# Side-chain replacements in a nanobody designed against VP0875

The starting design is a 123-residue nanobody modelled against the YcgL domain-containing protein VP0875 of Vibrio parahaemolyticus serotype O3:K6. Its CDR2 and CDR3 loops lie across a surface made of helices, a short strand and a proline-rich loop.

Target sequence: MLCSIYKSSKKEGTYLYIPKKDDFSQVPDTLMQMFGKPIPVMTIKLDGRKLAQVDIEKVKASLQNDGFFLQVPPPPENLLEKYKEQKAQQKNEQ

Starting design: EVQLVESGGGLVQAGGSLRLSCAASGFTVSNYLMGWYRQAPGKQRVVVASISYNGITLYSNSVKGRFTISRDNAKNTVYLQMNSLKPEDTAVYYCAKSDIYGLGLTPALFDYWGQGTQVTVSS

Predicted structure:
Amino acid sequence: MLCSIYKSSKKEGTYLYIPKKDDFSQVPDTLMQMFGKPIPVMTIKLDGRKLAQVDIEKVKASLQNDGFFLQVPPPPENLLEKYKEQKAQQKNEQ
Amino acid sequence: EVQLVESGGGLVQAGGSLRLSCAASGFTVSNYLMGWYRQAPGKQRVVVASISYNGITLYSNSVKGRFTISRDNAKNTVYLQMNSLKPEDTAVYYCAKSDIYGLGLTPALFDYWGQGTQVTVSS
């Protein structure tokens, strides 16, 4: 299965996968508004490949069933840990 | 242990509104892809809405403009606000959590499911 990958102009580290190059007709309008101008990156073949941050079978299912897949960056580990710690401390103070 | 408990379903007349809640435990909802799905009697489970960990939302075309997915991170809870309800919205509504950070609508993206809450919309 081939897919074309685009980088978001508005959301850093965010990538849009679609099954047909330059055909965004299956991508929800609200997603395209938040994503901004798509910046072409590459076209890849998904079959038998490992992606570093997503399960390839989930990406294939999303392309087949939804006509797109949006990849967001993983949460920065240190920032999320610090945010959770700050929230817990703030709950203990009134 | 991941748990998802839906509530807020009920009987409502067409044109009415309901707010569903999904109380989550065993993980932080703001770190993951969360979604709402529904299953009408005799039909397959289908997507309603999803929200990525960084707050990007998607909706099925059948509910767009009428339903809103949101979350309250302090309560570790995901919501579905349902407005302008139609008899076709009658279903059991399920909350779902995915282990991935992406965004999409297909149930194949989701790994954990709640028990469901019944929504019945009378004409």

Residues are numbered sequentially along each chain, without an antibody numbering scheme. In CDR3, Leu103 pairs its backbone with that of target Leu70, Ile100 and Leu109 rest against target Lys58 and Phe69, and Asp111 forms a salt bridge with the same lysine. Binder Leu105 and Thr106 hydrogen-bond to the helix bearing target Asn65 and Asp66. Binder Tyr53 and Tyr101 meet the proline-rich loop, while Ile56 and Leu58 cover a hydrophobic patch formed by target Pro28, Leu31, Met34 and Phe68.

All structures and outcomes here come from computational prediction, not from an assay. Each step is compared with the baseline, the best design up to that point.

## 1. Thr106Val

Thr106Val in CDR3 is computed to be unfavorable. Threonine lies against target Ser62, Asn65 and Asp66, hydrogen-bonding to Asn65 and, through its backbone, to Asp66. The valine variant cannot be placed reliably on the target. Valine has a methyl in place of the hydroxyl, so this polar site probably prefers a polar group.

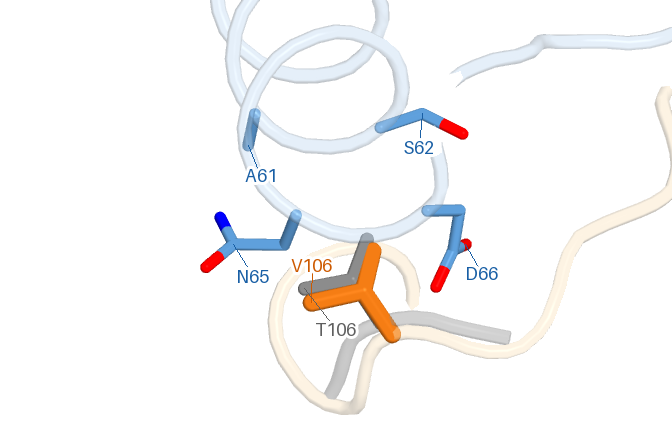
Thr106Val beside target Ser62, Asn65 and Asp66, with the old side chain in gray, the new one in orange and target residues in blue. Here and below, any dashes link polar atoms that lie close in one sampled model; some don't hold up in repeat predictions, and the text doesn't count them.

## 2. Thr106Ser

Thr106Ser is predicted to be neutral and is not kept. Serine still touches target Asn65 and retains the backbone hydrogen bond to Asp66, although the bond to Asn65 disappears. Elsewhere, binder Leu103 loses its pairing with target Leu70, while CDR1 and the N-terminus gain contacts. Set beside valine, serine suggests that polarity matters more here than branching.

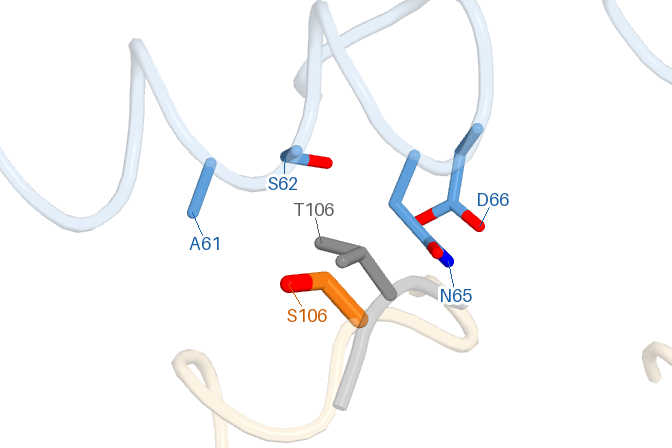
Thr106Ser with target Ala61, Ser62, Asn65 and Asp66.

## 3. Asn54Gly + Ile56Leu

With Asn54Gly + Ile56Leu in CDR2, predicted binding is weaker. Glycine gives up a marginal contact with target Val72, leucine meets target Met34 as isoleucine does, and binder Leu58 loses target Phe68. Glycine may loosen the loop, but the effects of the two replacements cannot be separated.

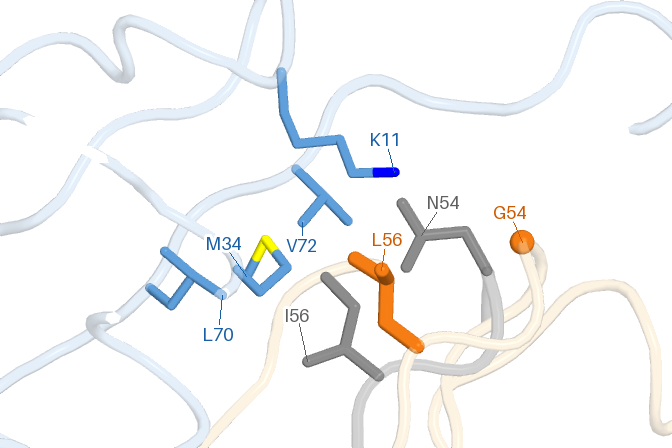
Asn54Gly + Ile56Leu near target Met34, Leu70 and Val72.

## 4. Asn54Ser

Asn54Ser leaves predicted binding about the same, and the baseline stands. Like asparagine, serine only grazes target Val72. CDR1 gains contact with target Leu79, while binder Leu58, Tyr101 and Leu109 each lose some packing. Either small polar residue appears acceptable at this edge of the interface.

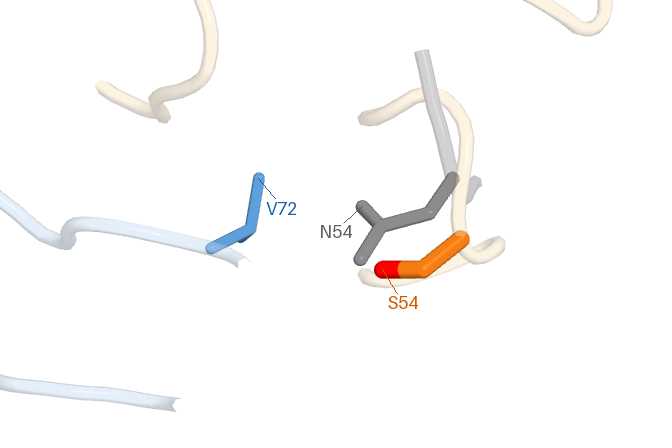
Asn54Ser next to target Val72.

## 5. Ile100Trp

Ile100Trp in CDR3 is expected to reduce affinity. Isoleucine fits against target Lys58 and Phe69, whereas the tryptophan variant has no dependable modelled arrangement. Both side chains are hydrophobic, so the likely difficulty is the size and rigid shape of the indole ring.

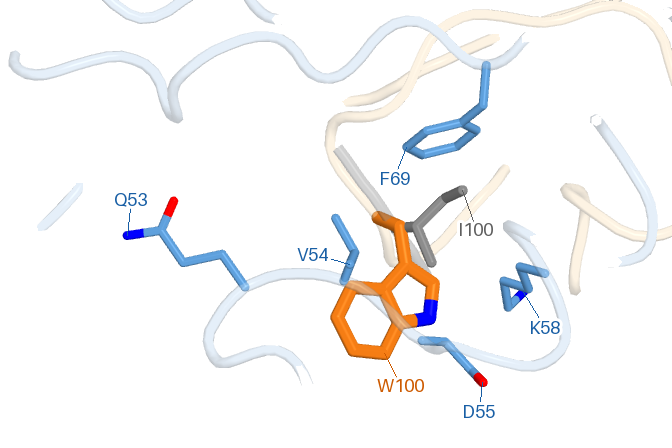
Ile100Trp among target Val54, Asp55, Lys58 and Phe69.

## 6. Gly104Lys

Gly104Lys in CDR3 is predicted to be strongly deleterious. Glycine only brushes target Ser62, Asp66 and Phe68, but it sits between two binder residues that make backbone hydrogen bonds to the target. With lysine, the placement of the nanobody becomes uncertain. A long side chain may disrupt this close approach, despite the acidic Asp66 nearby.

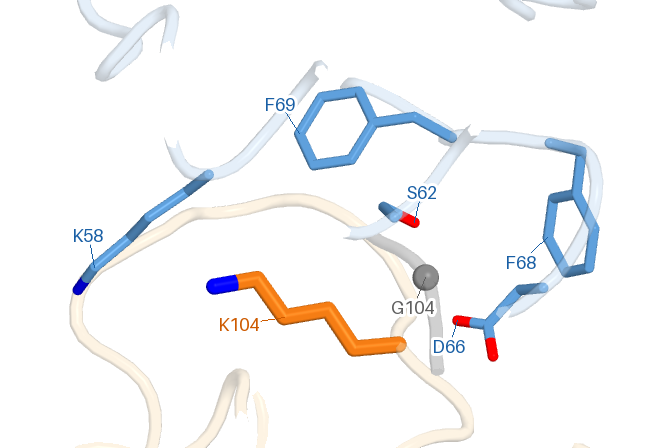
Gly104Lys with target Lys58, Ser62, Asp66 and Phe68.

## 7. Gly104Thr

The Gly104Thr variant is predicted to bind more weakly. It too yields no trustworthy complex to compare with glycine's light contacts. Since a smaller, uncharged residue is also disfavored, the position probably depends on glycine's minimal volume or unusual backbone freedom.

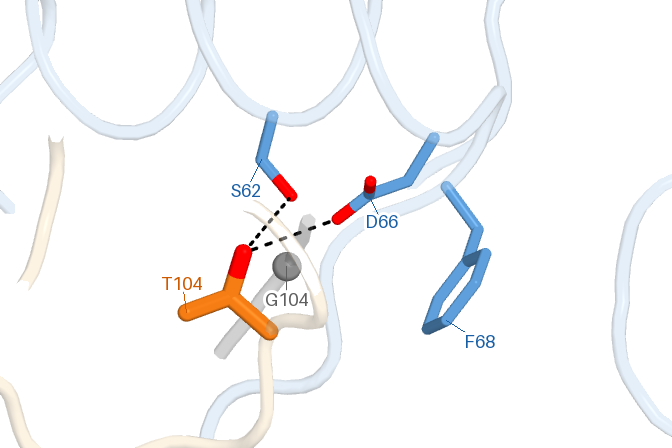
Gly104Thr facing target Ser62, Asp66 and Phe68.

## 8. Gly102Met + Leu105Lys

Gly102Met + Leu105Lys in CDR3 is computed to be highly unfavorable. In the baseline, Gly102 skims the target from Phe69 to Val72, and the Leu105 backbone bonds to target Asp66. The variant's contacts cannot be assigned with confidence. Methionine could crowd the strand, or lysine could unsettle the loop, and neither is tested alone.

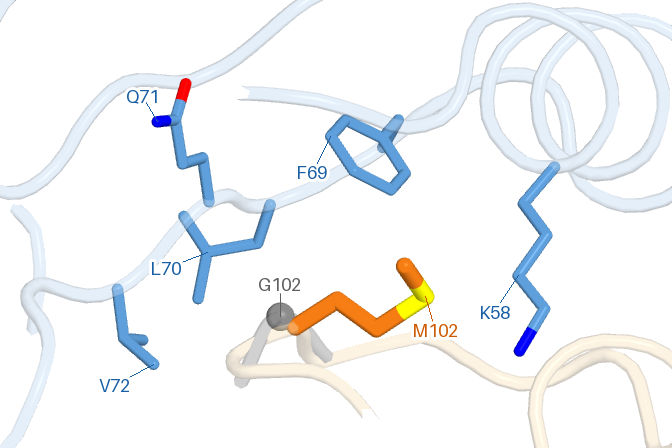
Gly102Met alongside target Phe69, Leu70, Gln71 and Val72.

## 9. Leu58Lys

Predicted binding is far weaker with Leu58Lys in CDR2. Leucine nestles among target Pro28, Leu31 and Phe68, and the lysine variant finds no convincing position on the target. A plausible cause is the cost of removing water from a charged amine at a nonpolar patch. The starting design remains the baseline.

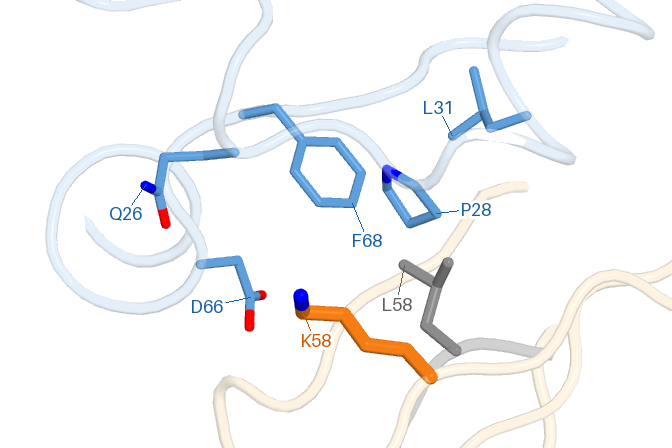
Leu58Lys near target Pro28, Leu31 and Phe68.

## 10. Tyr53Asn + Ile56Leu

Tyr53Asn + Ile56Leu in CDR2 is expected to enhance affinity greatly, and both replacements enter the baseline. Asparagine keeps the hydrogen bond to the backbone of target Pro73 but gives up tyrosine's packing against Val72, Pro73 and Pro75. Leucine maintains the contact with target Met34. Binder Tyr101 gains a backbone-to-backbone hydrogen bond with target Val72, and binder Asn54 and Asn31 settle against Val72 and Pro75, respectively.

A smaller residue at position 53 may let the neighboring loops approach more closely. Ile56Leu also occurs in the unfavorable step 3, which hints at a role for Asn53, but neither replacement is isolated.

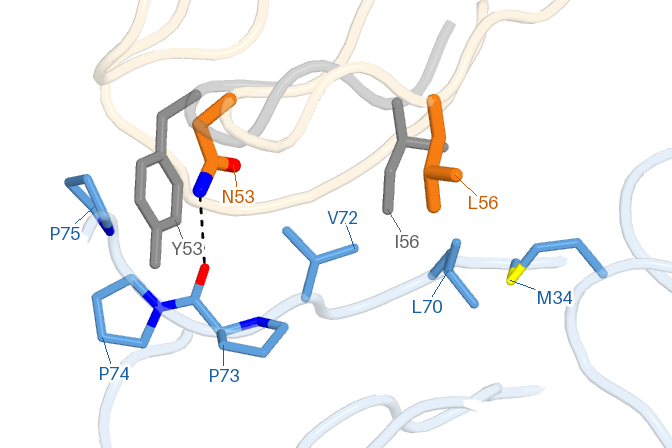
Tyr53Asn + Ile56Leu with target Met34, Val72, Pro73 and Pro75.

## 11. Ala108Gln

Ala108Gln in CDR3 is predicted to be neutral and is not carried forward. Alanine lies at the fringe of target Lys58, Ala61 and Asn65. Glutamine reaches Ala61 and hydrogen-bonds to Asn65, but binder Thr106 loses its packing against Asn65, so the gain may merely offset a loss.

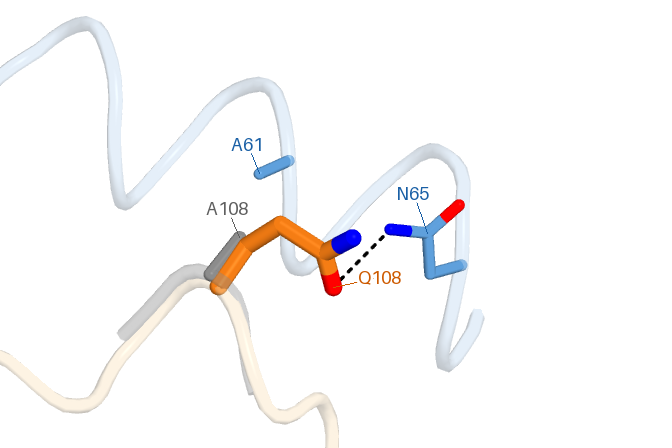
Ala108Gln beside target Ala61 and Asn65.

## 12. Tyr32His

Tyr32His in CDR1 is computed to be slightly favorable and joins the baseline. Neither tyrosine nor histidine makes a persistent contact with the target at this step, so the contacts do not explain the small gain.

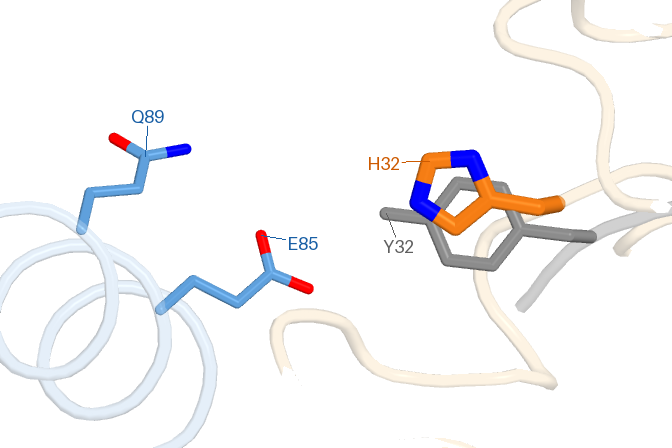
Tyr32His with target Glu85 and Gln89.

## 13. Asp111Tyr

With Asp111Tyr in CDR3, predicted binding is essentially unchanged, and aspartate stays. Tyrosine exchanges the salt bridge to target Lys58 for packing against that lysine and a hydrogen bond to target Asp55. Binder Ile100 and Ala108 gain contacts, while Leu56 loses target Met34. The salt bridge thus seems replaceable when other interactions compensate.

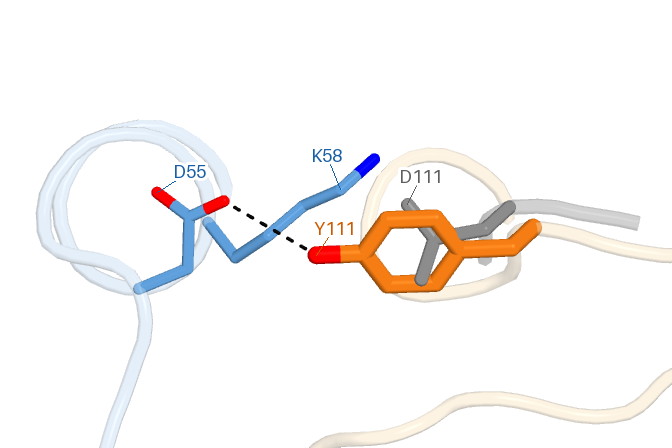
Asp111Tyr next to target Asp55 and Lys58.

## 14. Asn31Phe

The Asn31Phe variant is predicted to bind slightly more tightly and becomes the baseline. This CDR1 position keeps its contact with target Pro75 and now also reaches Glu81. Aromatic rings pack well against proline, which may contribute. Elsewhere, binder Tyr101 adds packing against target Val72, Thr106 shifts a hydrogen bond from target Asn65 to Asp66, and Leu58 loses target Phe68.

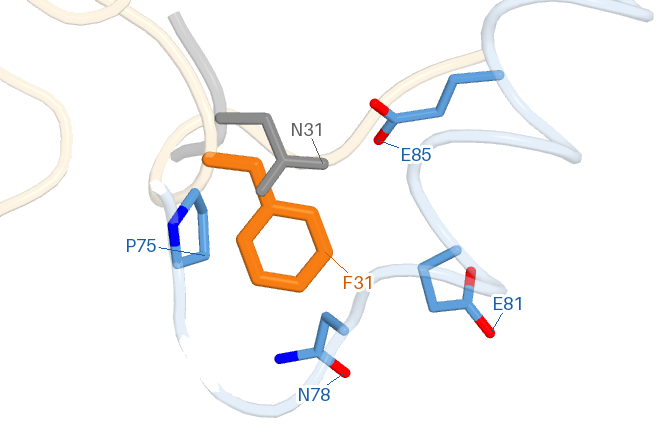
Asn31Phe near target Pro75, Asn78 and Glu81.

## 15. Lys97Tyr + Leu109Ser

Lys97Tyr + Leu109Ser in CDR3 is expected to reduce affinity sharply. Position 97 has no lasting target contact with either side chain. Leu109 lies against target Lys58 and Phe69 and bonds to Lys58 through its backbone, whereas serine makes only faint contact with Lys58 and Ser62. Losing this hydrophobic support is a likely cause, although Tyr97 could also alter the loop's shape.

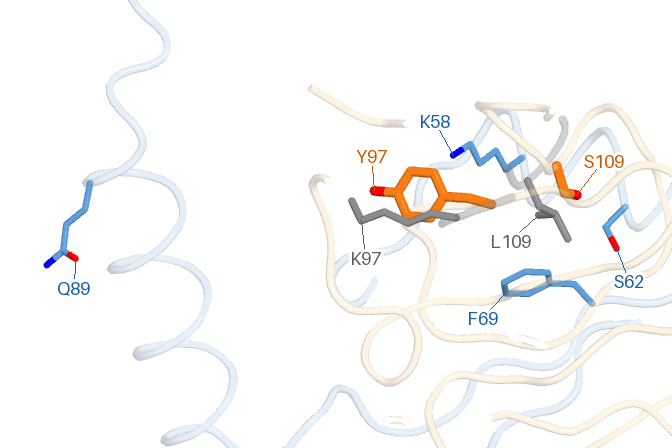
Lys97Tyr + Leu109Ser with target Lys58, Ser62 and Phe69.

## 16. Phe31Arg

Phe31Arg is predicted to be deleterious. Arginine still meets target Pro75 and adds a hydrogen bond to the Pro76 backbone, but it loses Glu81 and forms no salt bridge with the nearby glutamates. Several contact changes from step 14 also reverse, including binder Tyr101's packing against target Val72. The site appears to suit a ring better than a flexible, charged chain.

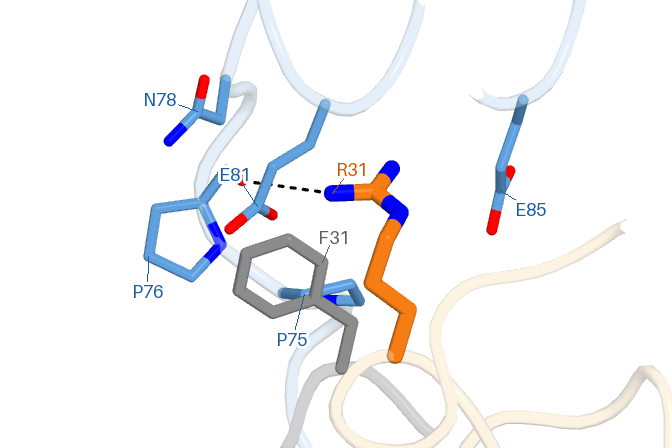
Phe31Arg among target Pro75, Pro76, Glu81 and Glu85.

## 17. Tyr101Lys

Predicted binding is weaker with Tyr101Lys in CDR3. Lysine preserves the backbone pairing with target Val72 and the contact with Pro75, but lacks tyrosine's packing against Val72 and Pro74. Binder Phe31 also loses target Glu81. Because the backbone bond survives, the broad aromatic face probably makes its own contribution.

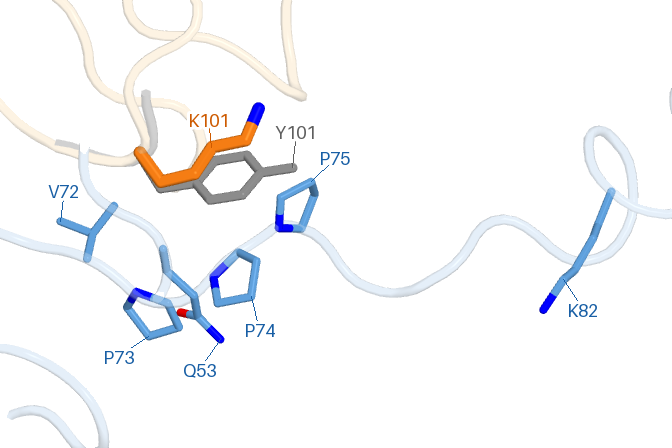
Tyr101Lys alongside target Val72, Pro73, Pro74 and Pro75.

## 18. Gly26His + Leu56Lys

Gly26His + Leu56Lys is computed to be very unfavorable, leaving the baseline unchanged. In CDR1, histidine is as marginal to target Glu85 as glycine is. In CDR2, lysine still touches target Met34 but brings its positive charge close to target Lys11. Binder Phe31 and Tyr101 both lose target Pro75. Charge repulsion is a reasonable explanation, though a contribution from His26 cannot be excluded.

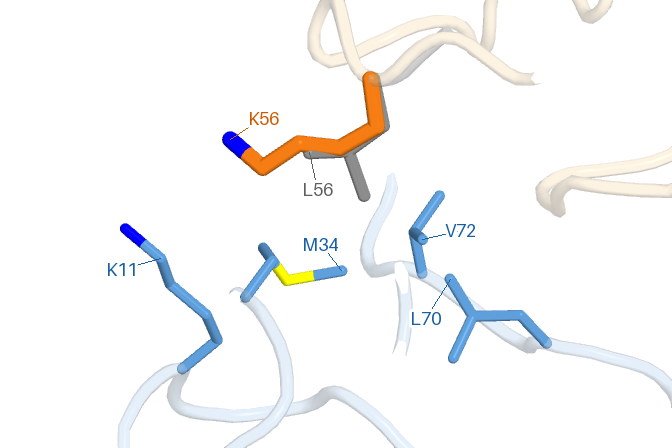
Leu56Lys near target Lys11, Met34, Leu70 and Val72.

## Final design

The best design is the baseline set in step 14. It carries Asn31Phe + Tyr32His + Tyr53Asn + Ile56Leu and is predicted to bind far more tightly than the starting design. Its interface is modelled with confidence and includes contact between binder Phe27 and target Glu85, as well as a hydrogen bond from His32 to that glutamate that is not evident in step 12.

Final sequence: EVQLVESGGGLVQAGGSLRLSCAASGFTVSFHLMGWYRQAPGKQRVVVASISNNGLTLYSNSVKGRFTISRDNAKNTVYLQMNSLKPEDTAVYYCAKSDIYGLGLTPALFDYWGQGTQVTVSS

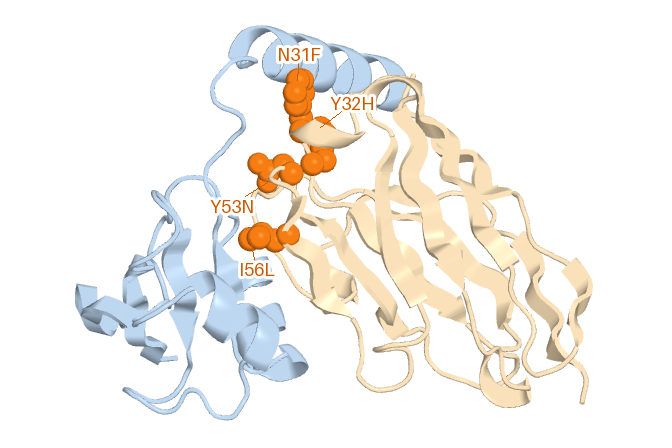
The whole final complex, with the target in pale blue, the binder in pale orange and the side chains that differ from the start as orange spheres.

## What this target wants from a binder

The predictions favor a CDR3 whose backbone lies close to the target, with Tyr101 and Leu103 bonding to target Val72 and Leu70, and Leu105 and Thr106 to target Asp66. This arrangement fares best with glycine at binder position 104, a small hydroxyl-bearing residue at 106, and medium-sized aliphatic residues at 100 and probably 109, against target Lys58 and Phe69.

At the target's proline-rich loop, they favor aromatic side chains at binder positions 101 and, more modestly, 31. The largest computed gain comes from Asn53 and Leu56 together, and the hydrophobic patch appears to call for nonpolar residues at 56 and 58. Histidine is slightly preferred at 32, while positions 54, 108 and 111 accept serine, glutamine and tyrosine, respectively, without predicted benefit.

The predictions argue against added bulk at 100 or 104, valine at 106, and positive charge at 31, 58 or 101. Paired replacements also suggest avoiding lysine at 56 or 105, a large residue at 102 and a small polar one at 109.